The target is GroES, the bacterial co-chaperonin that caps the GroEL folding chamber, and the starting design is a helical minibinder of 63 residues.

Target sequence: MNIQPLKDNVVIAPEKRVEKSKTETGIYLPESSVNENEKPQIGKVVAVGESKKITVKKGQKVIYSRYSGTEVIMGEEIYLIVKNDDILAVVAK

Starting design: PSNFEIANELWDLMDEAEEKGMEENLRALRVLRMILEKWGHDPDYREMIIEVIEEIREIIAQQ

The predicted pose of the binder on its target:
């Protein structure tokens, strides 16, 4: 239900990527290509940890690297927990 | 639009963001330029870049 990341971790809801035809097996693969670790992705910040280095805020769109991201499944949705250092940029209003 | 046209738009927006002190969006534009250089041959990434450029353009215009 609610994920509270610790330290310099950030929870991101990935922007939908192709993924999906899921339906069948319930395998949640946010990324299907090999060598996707370096490819930047877009998503929205869902929650932030307590580190004062974190400047992004809940609701902001970010560009991030999923190199070290950890997937968390909540219901039918997949979220990623990434380090703040893996967030490359934010689109700030 | 061609990759050259996208790069020119990024450059113009980077100049505007820098002049207005919009440091977070300037960083986002720099990241988009790097994505264009490395993945600009991939149409999905080109569309992603264009969508974010349009969002940033609107944000800058509201300044």
């Amino acid at each position: 239900m609610n994920i509270q990341p610790l330290k310099d971790n950030v929870v991101i809801a990935p922007e939908k990527r192709v993924e999906k035809s899921k339906t069948e097996t319930g395998i949640y693969l946010p990324e299907s290509s090999v060598n996707e670790n370096e490819k930047p992705q877009i998503g929205k910040v869902v929650a932030v940890g307590e580190s004062k280095k974190i400047t992004v805020k809940k609701g902001q769109k970010v560009i991030y690297s999923r190199y070290s991201g950890t997937e968390v499944i909540m219901g039918e949705e997949i979220y990623l927990i990434v380090k703040n250092d893996d967030i490359l940029a934010v689109v700030a209003k | 639009p061609s990759n050259f046209e996208i790069a020119n738009e990024l450059w113009d927006l980077m100049d505007e963001a820098e002049e207005k002190g919009m440091e977070e969006n300037l960083r986002a534009l720099r990241v988009l330029r790097m994505i264009l250089e490395k993945w600009g041959h991939d149409p999905d990434y080109r569309e992603m870049i264009i969508e974010v450029i349009e969002e940033i353009r609107e944000i800058i215009a509201q300044q």

The binder rests on the target through its second and third helices. On helix 2, Glu24, Asn25, Arg27, Val31 and Leu32 meet target Ile63 and the stretch from Leu88 to Ala92, while Ile35, Lys38 and Trp39 meet target Glu38, Lys39 and Pro40. On helix 3, Tyr45 lies against target Lys39 and Pro40, Met48 against Ile42 and Ile59 against Lys93, and Glu55 forms a salt bridge with target Lys61.

All structures and binding outcomes here are computed predictions, with no affinity measurements behind them. Each candidate is built from and compared with the template, the best design so far.

## Candidate 1

M14I/D15E/E24D ranks higher than the starting design and becomes the template. Binder positions 14 and 15, on helix 1, make no lasting target contact before or after. On helix 2, the shorter Asp24 keeps both the charge of glutamate and its packing against target Val90 and Ala92. Binder Arg27 gains contact with target Ala89, and binder Ile56 with target Val91. This suggests closer seating, though no single substitution can be credited.

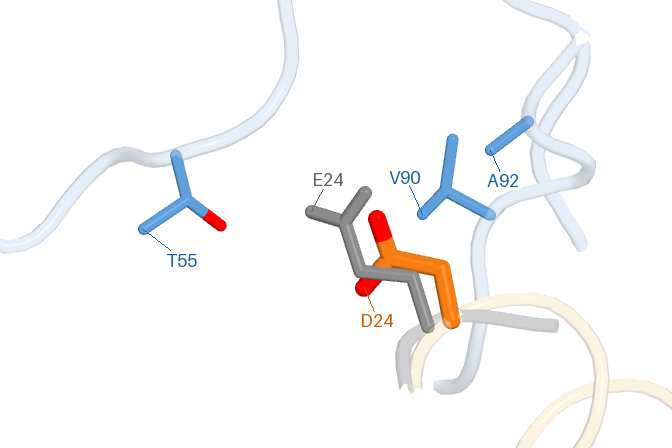
E24D beside target Thr55, Val90 and Ala92, with the old side chain gray, the new one orange and target residues blue. Here and below, any dashes link polar atoms that lie close in one sampled model; the discussion ignores those that don't recur across predictions.

## Candidate 2

A28V/L32I/D44N ranks far lower, with no reliable binding pose. In the template, binder Ala28 only grazes target Ile63, Ala89 and Val90, Leu32 packs against target Ile63, and Asp44 has no stable partner. Two β-branched side chains may crowd this face of helix 2, but their effects cannot be separated.

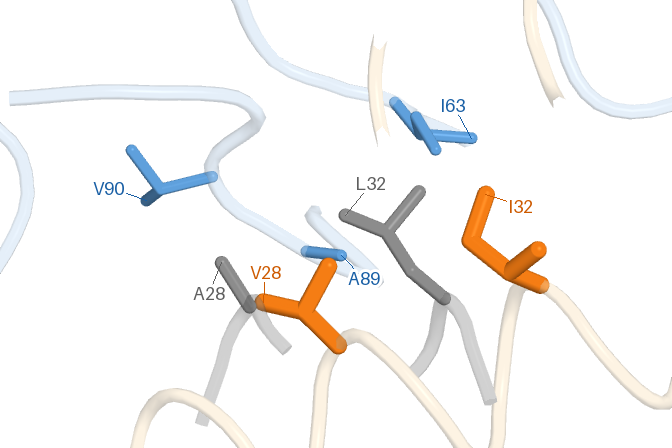
A28V and L32I with target Ile63, Ala89 and Val90.

## Candidate 3

E23M leaves the ranking essentially unchanged. Neither glutamate nor methionine at this helix 2 position engages the target, so the added hydrophobic surface apparently has nothing to cover. The template is retained.

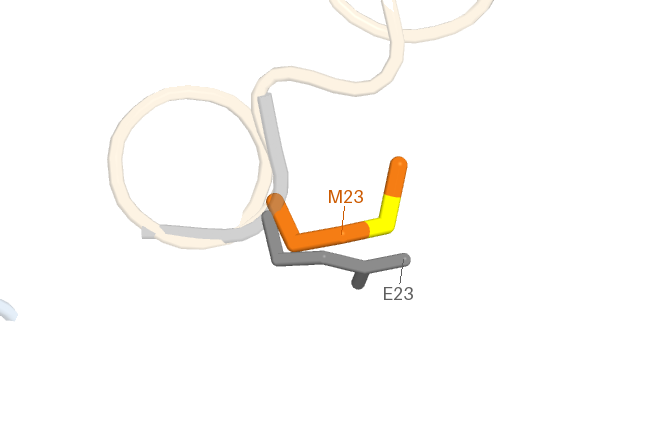
E23M, with no target residue near enough to draw.

## Candidate 4

I35V is predicted to stabilize the complex and is carried forward in the new template. Both side chains pack against target Pro40 from helix 2. Valine keeps the hydrophobic, branched shape with one carbon fewer, which may let the helix settle more comfortably against the proline ring. The contacts alone do not explain the gain.

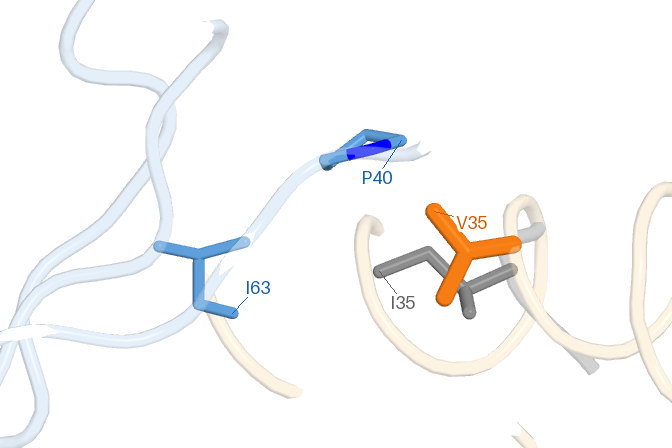
I35V with target Pro40 and Ile63.

## Candidate 5

Y45W/E51D/I56T, all on helix 3, is expected to hurt severely, and the binder cannot be placed with confidence. Template Tyr45 packs against target Lys39 and Pro40 and hydrogen-bonds to the Pro40 backbone. Tryptophan is larger and lacks its hydroxyl. Threonine makes position 56 smaller and more polar where it meets target Val91, while Glu51 has no regular contact to lose. Either interface change could be responsible.

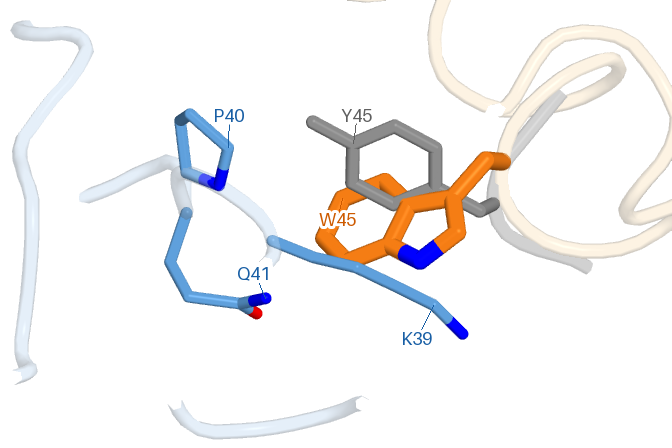
Y45W laid onto the earlier design's pose, with target Lys39, Pro40 and Gln41.

## Candidate 6

R30K ranks level with the template and is not kept. It preserves the positive charge at a helix 2 position where neither residue holds on to the target. Elsewhere, binder Ile59 loses a contact with target Ala92 at no evident cost.

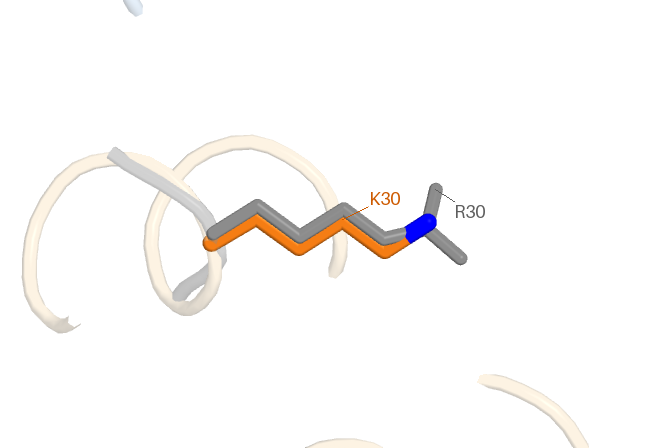
R30K, with no target residue within drawing range.

## Candidate 7

I59M is predicted to destabilize the complex. Near the end of helix 3, Ile59 packs against target Ala92 and Lys93, and the longer methionine also reaches Val91. However, binder Asp24 loses its packing on target Val90, and binder Glu55 its packing on target Lys61. The extra reach may shift both helices, trading existing contacts for a local gain.

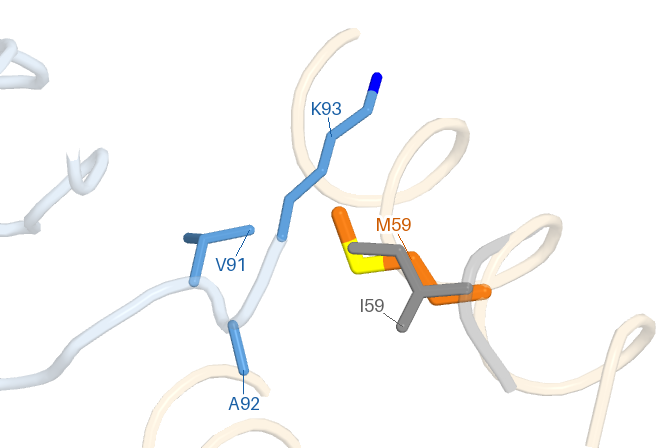
I59M with target Val91, Ala92 and Lys93.

## Candidate 8

D24N/A28E/V35A ranks much lower and yields no dependable pose. Along helix 2, it neutralizes Asp24 beside target Val90 and Ala92, puts a carboxylate at position 28 facing hydrophobic target residues, and trims the side chain covering target Pro40. Burying the new charge is a plausible cause, although the other substitutions may contribute.

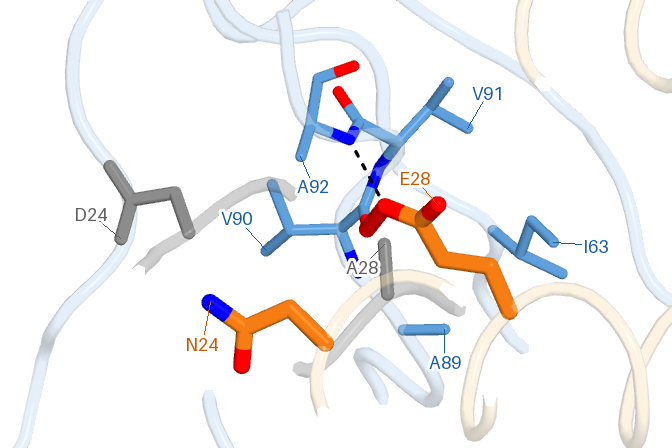
A28E and D24N with target Ile63 and Ala89 through Ala92.

## Candidate 9

N25S/L32V/I56F is expected to hurt badly, leaving the binding arrangement uncertain. Binder Asn25 packs against target Ala92 and hydrogen-bonds to its backbone, which serine may be too short to reach. Valine at 32 offers less reach toward target Ile63, and phenylalanine at 56 adds a bulky ring beside target Val91. With all of these at the interface, the cause is unresolved.

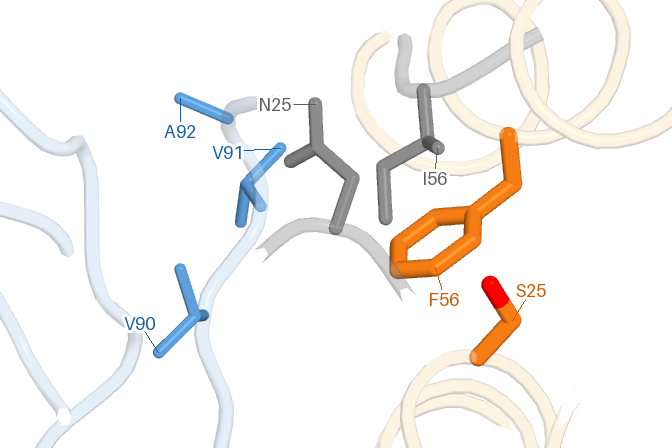
I56F and N25S with target Val90, Val91 and Ala92.

## Candidate 10

V31Y is predicted to destabilize the complex strongly. From the middle of helix 2, Val31 packs against target Ile63, Leu88 and Ala89. Tyrosine keeps Leu88 and Ala89 but loses Ile63, and binder Asn25 and Ile59 both stop packing against target Ala92. The ring appears too large for this hydrophobic site and may displace the binder.

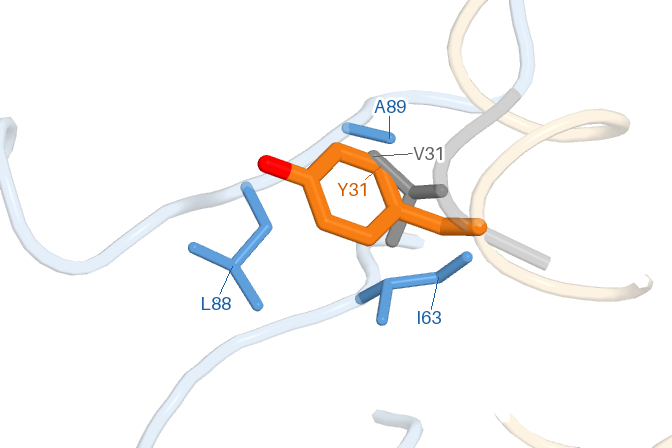
V31Y with target Ile63, Leu88 and Ala89.

## Candidate 11

With M48I, the ranking hardly moves, and the template stands. On helix 3, Met48 packs against target Ile42, whereas isoleucine meets target Lys16 and Arg17. Binder Ile59 also loses target Ala92. The new packing may offset the old, or this position may contribute little.

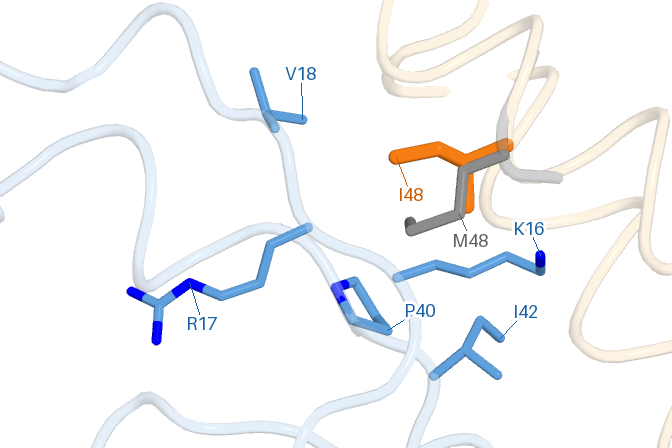
M48I with target Lys16, Arg17, Val18, Pro40 and Ile42.

## Candidate 12

L32K/D42N/E51S ranks far below the template, and no convincing pose emerges. Lysine brings a charge to where binder Leu32 covers hydrophobic target Ile63. In the loop between helices 2 and 3, asparagine removes the charge with which Asp42 forms a salt bridge to target Lys39. Glu51 has no persistent partner, so the first two substitutions are the likelier causes.

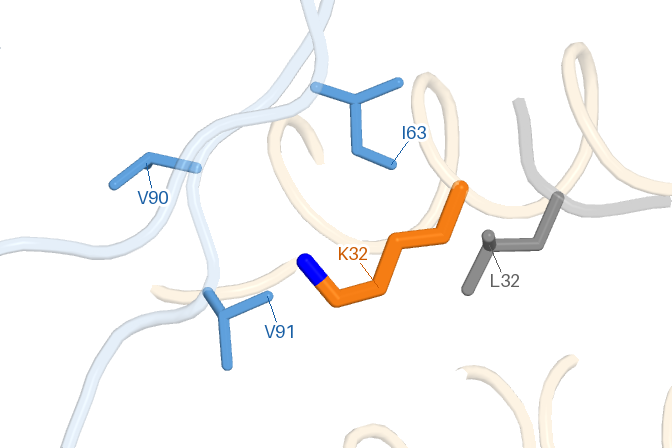
L32K laid onto the earlier design's pose, with target Ile63, Val90 and Val91.

## Candidate 13

E47L is expected neither to help nor to hurt, and is not adopted. This helix 3 position forms no sustained target contact with either residue, which may be why losing the charge matters so little.

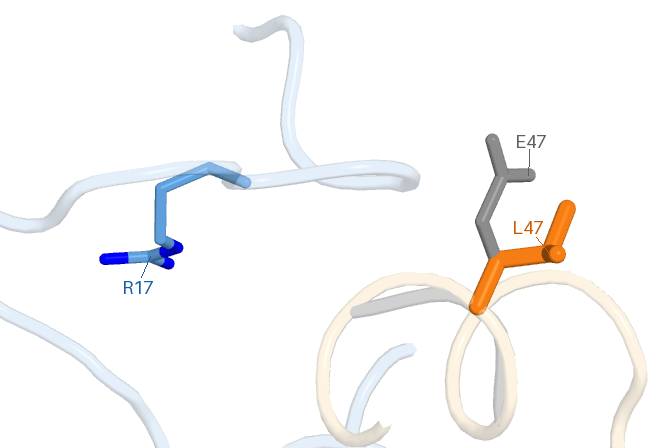
E47L near target Arg17.

## Candidate 14

I14M/D24E/V35I, which restores three starting residues, ranks lower. Position 14 stays off the interface, Glu24 still packs against target Val90 and Ala92, and Ile35 still meets target Pro40. The salt bridge from binder Asp42 to target Lys39 disappears. The decline agrees with the advantage of Val35 in candidate 4, so it does not establish a separate benefit for Ile14 or Asp24.

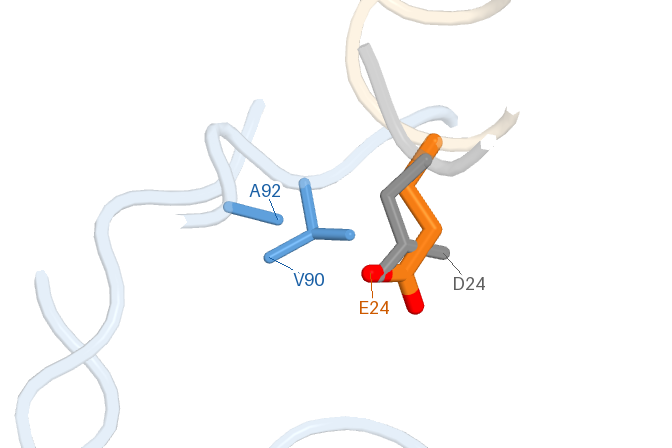
D24E with target Val90 and Ala92.

## Candidate 15

D42Q ranks about the same as the template, which keeps Asp42. The loop's salt bridge to target Lys39 becomes a hydrogen bond, and binder Ile59 loses target Ala92. A neutral polar partner thus seems sufficient for this lysine. By inference, L32K is the stronger suspect in candidate 12, though asparagine at 42 is untested alone.

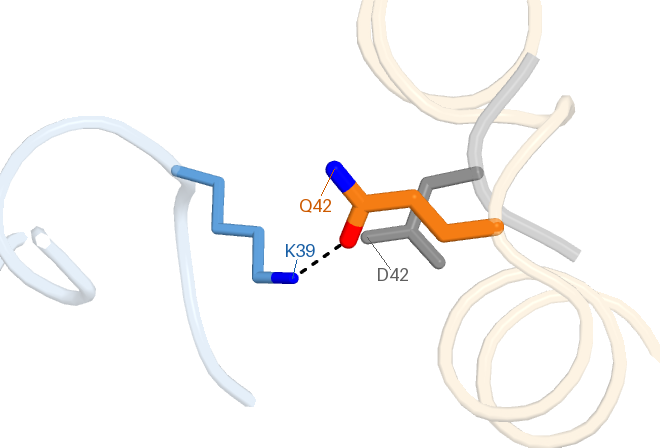
D42Q with target Lys39.

## Candidate 16

A28L is predicted to be highly destabilizing, with no trustworthy pose. Binder Ala28 only brushes target Ile63, Ala89 and Val90, which might suggest a cavity to fill. Yet leucine is hydrophobic and well suited to helices, so the likely problem is lack of room. Crowding would also fit the valine and glutamate at this position in candidates 2 and 8.

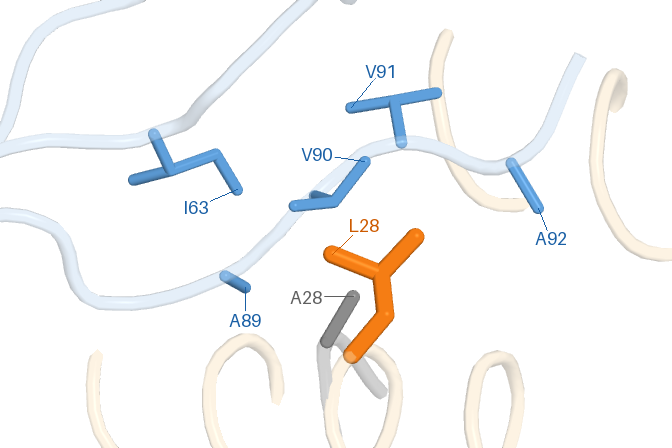
A28L with target Ile63 and Ala89 through Ala92.

## Candidate 17

D24E/N25F/E47Q ranks far lower and has no well-defined pose. Glu24 is compatible with a bound pose in earlier designs, and position 47 tolerates leucine. Suspicion therefore falls on binder Phe25, which adds bulk and whose side chain cannot hydrogen-bond to the backbone of target Ala92, although it is not tested in isolation.

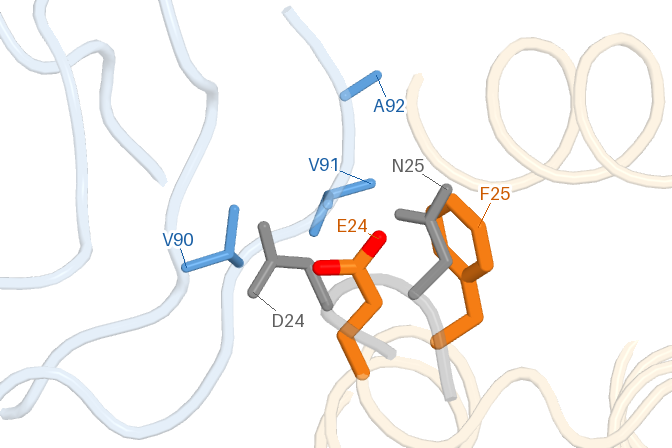
N25F and D24E with target Val90, Val91 and Ala92.

## Final design

Candidate 4, carrying M14I/D15E/E24D/I35V, is the best overall. It ranks far higher than the starting design, and its interface is predicted with confidence.

Final sequence: PSNFEIANELWDLIEEAEEKGMEDNLRALRVLRMVLEKWGHDPDYREMIIEVIEEIREIIAQQ

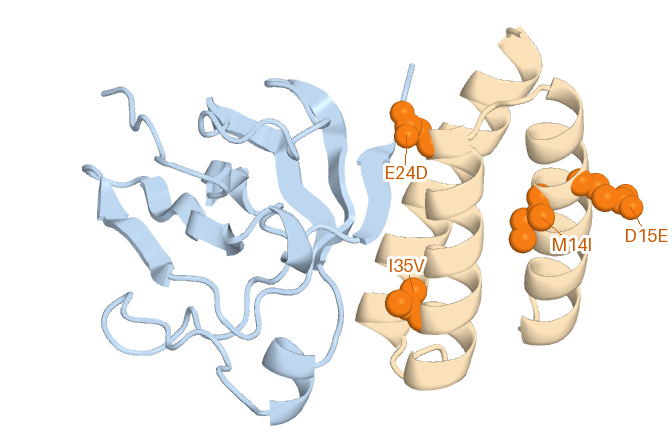
The final complex, with the target pale blue, the binder pale orange and side chains that differ from the start as orange spheres.

The predictions favor compact hydrophobic side chains on binder helix 2: Ala28 and Val31 facing the patch around target Ile63 and Ala89, and Val35 on target Pro40. On helix 3, they favor isoleucine over methionine at 59, beside target Ala92 and Lys93. These preferences each rest on a single substitution.

Combined substitutions give weaker support for keeping binder Leu32 on target Ile63, Ile56 on target Val91, and Asn25 and Tyr45 as hydrogen-bond partners for the target backbone at Ala92 and Pro40. The best design also retains Trp39 against target residues 38 to 40, Val52 against target Ile42 and the salt bridge from Glu55 to target Lys61, none of them varied here.

Binder position 42 accepts aspartate or glutamine opposite target Lys39, and the single substitutions at 23, 30, 47 and 48 make little difference. The modelled interface argues most clearly against added bulk at 28 and 31, and more tentatively against charge at 28 or 32 and an aromatic ring at 25.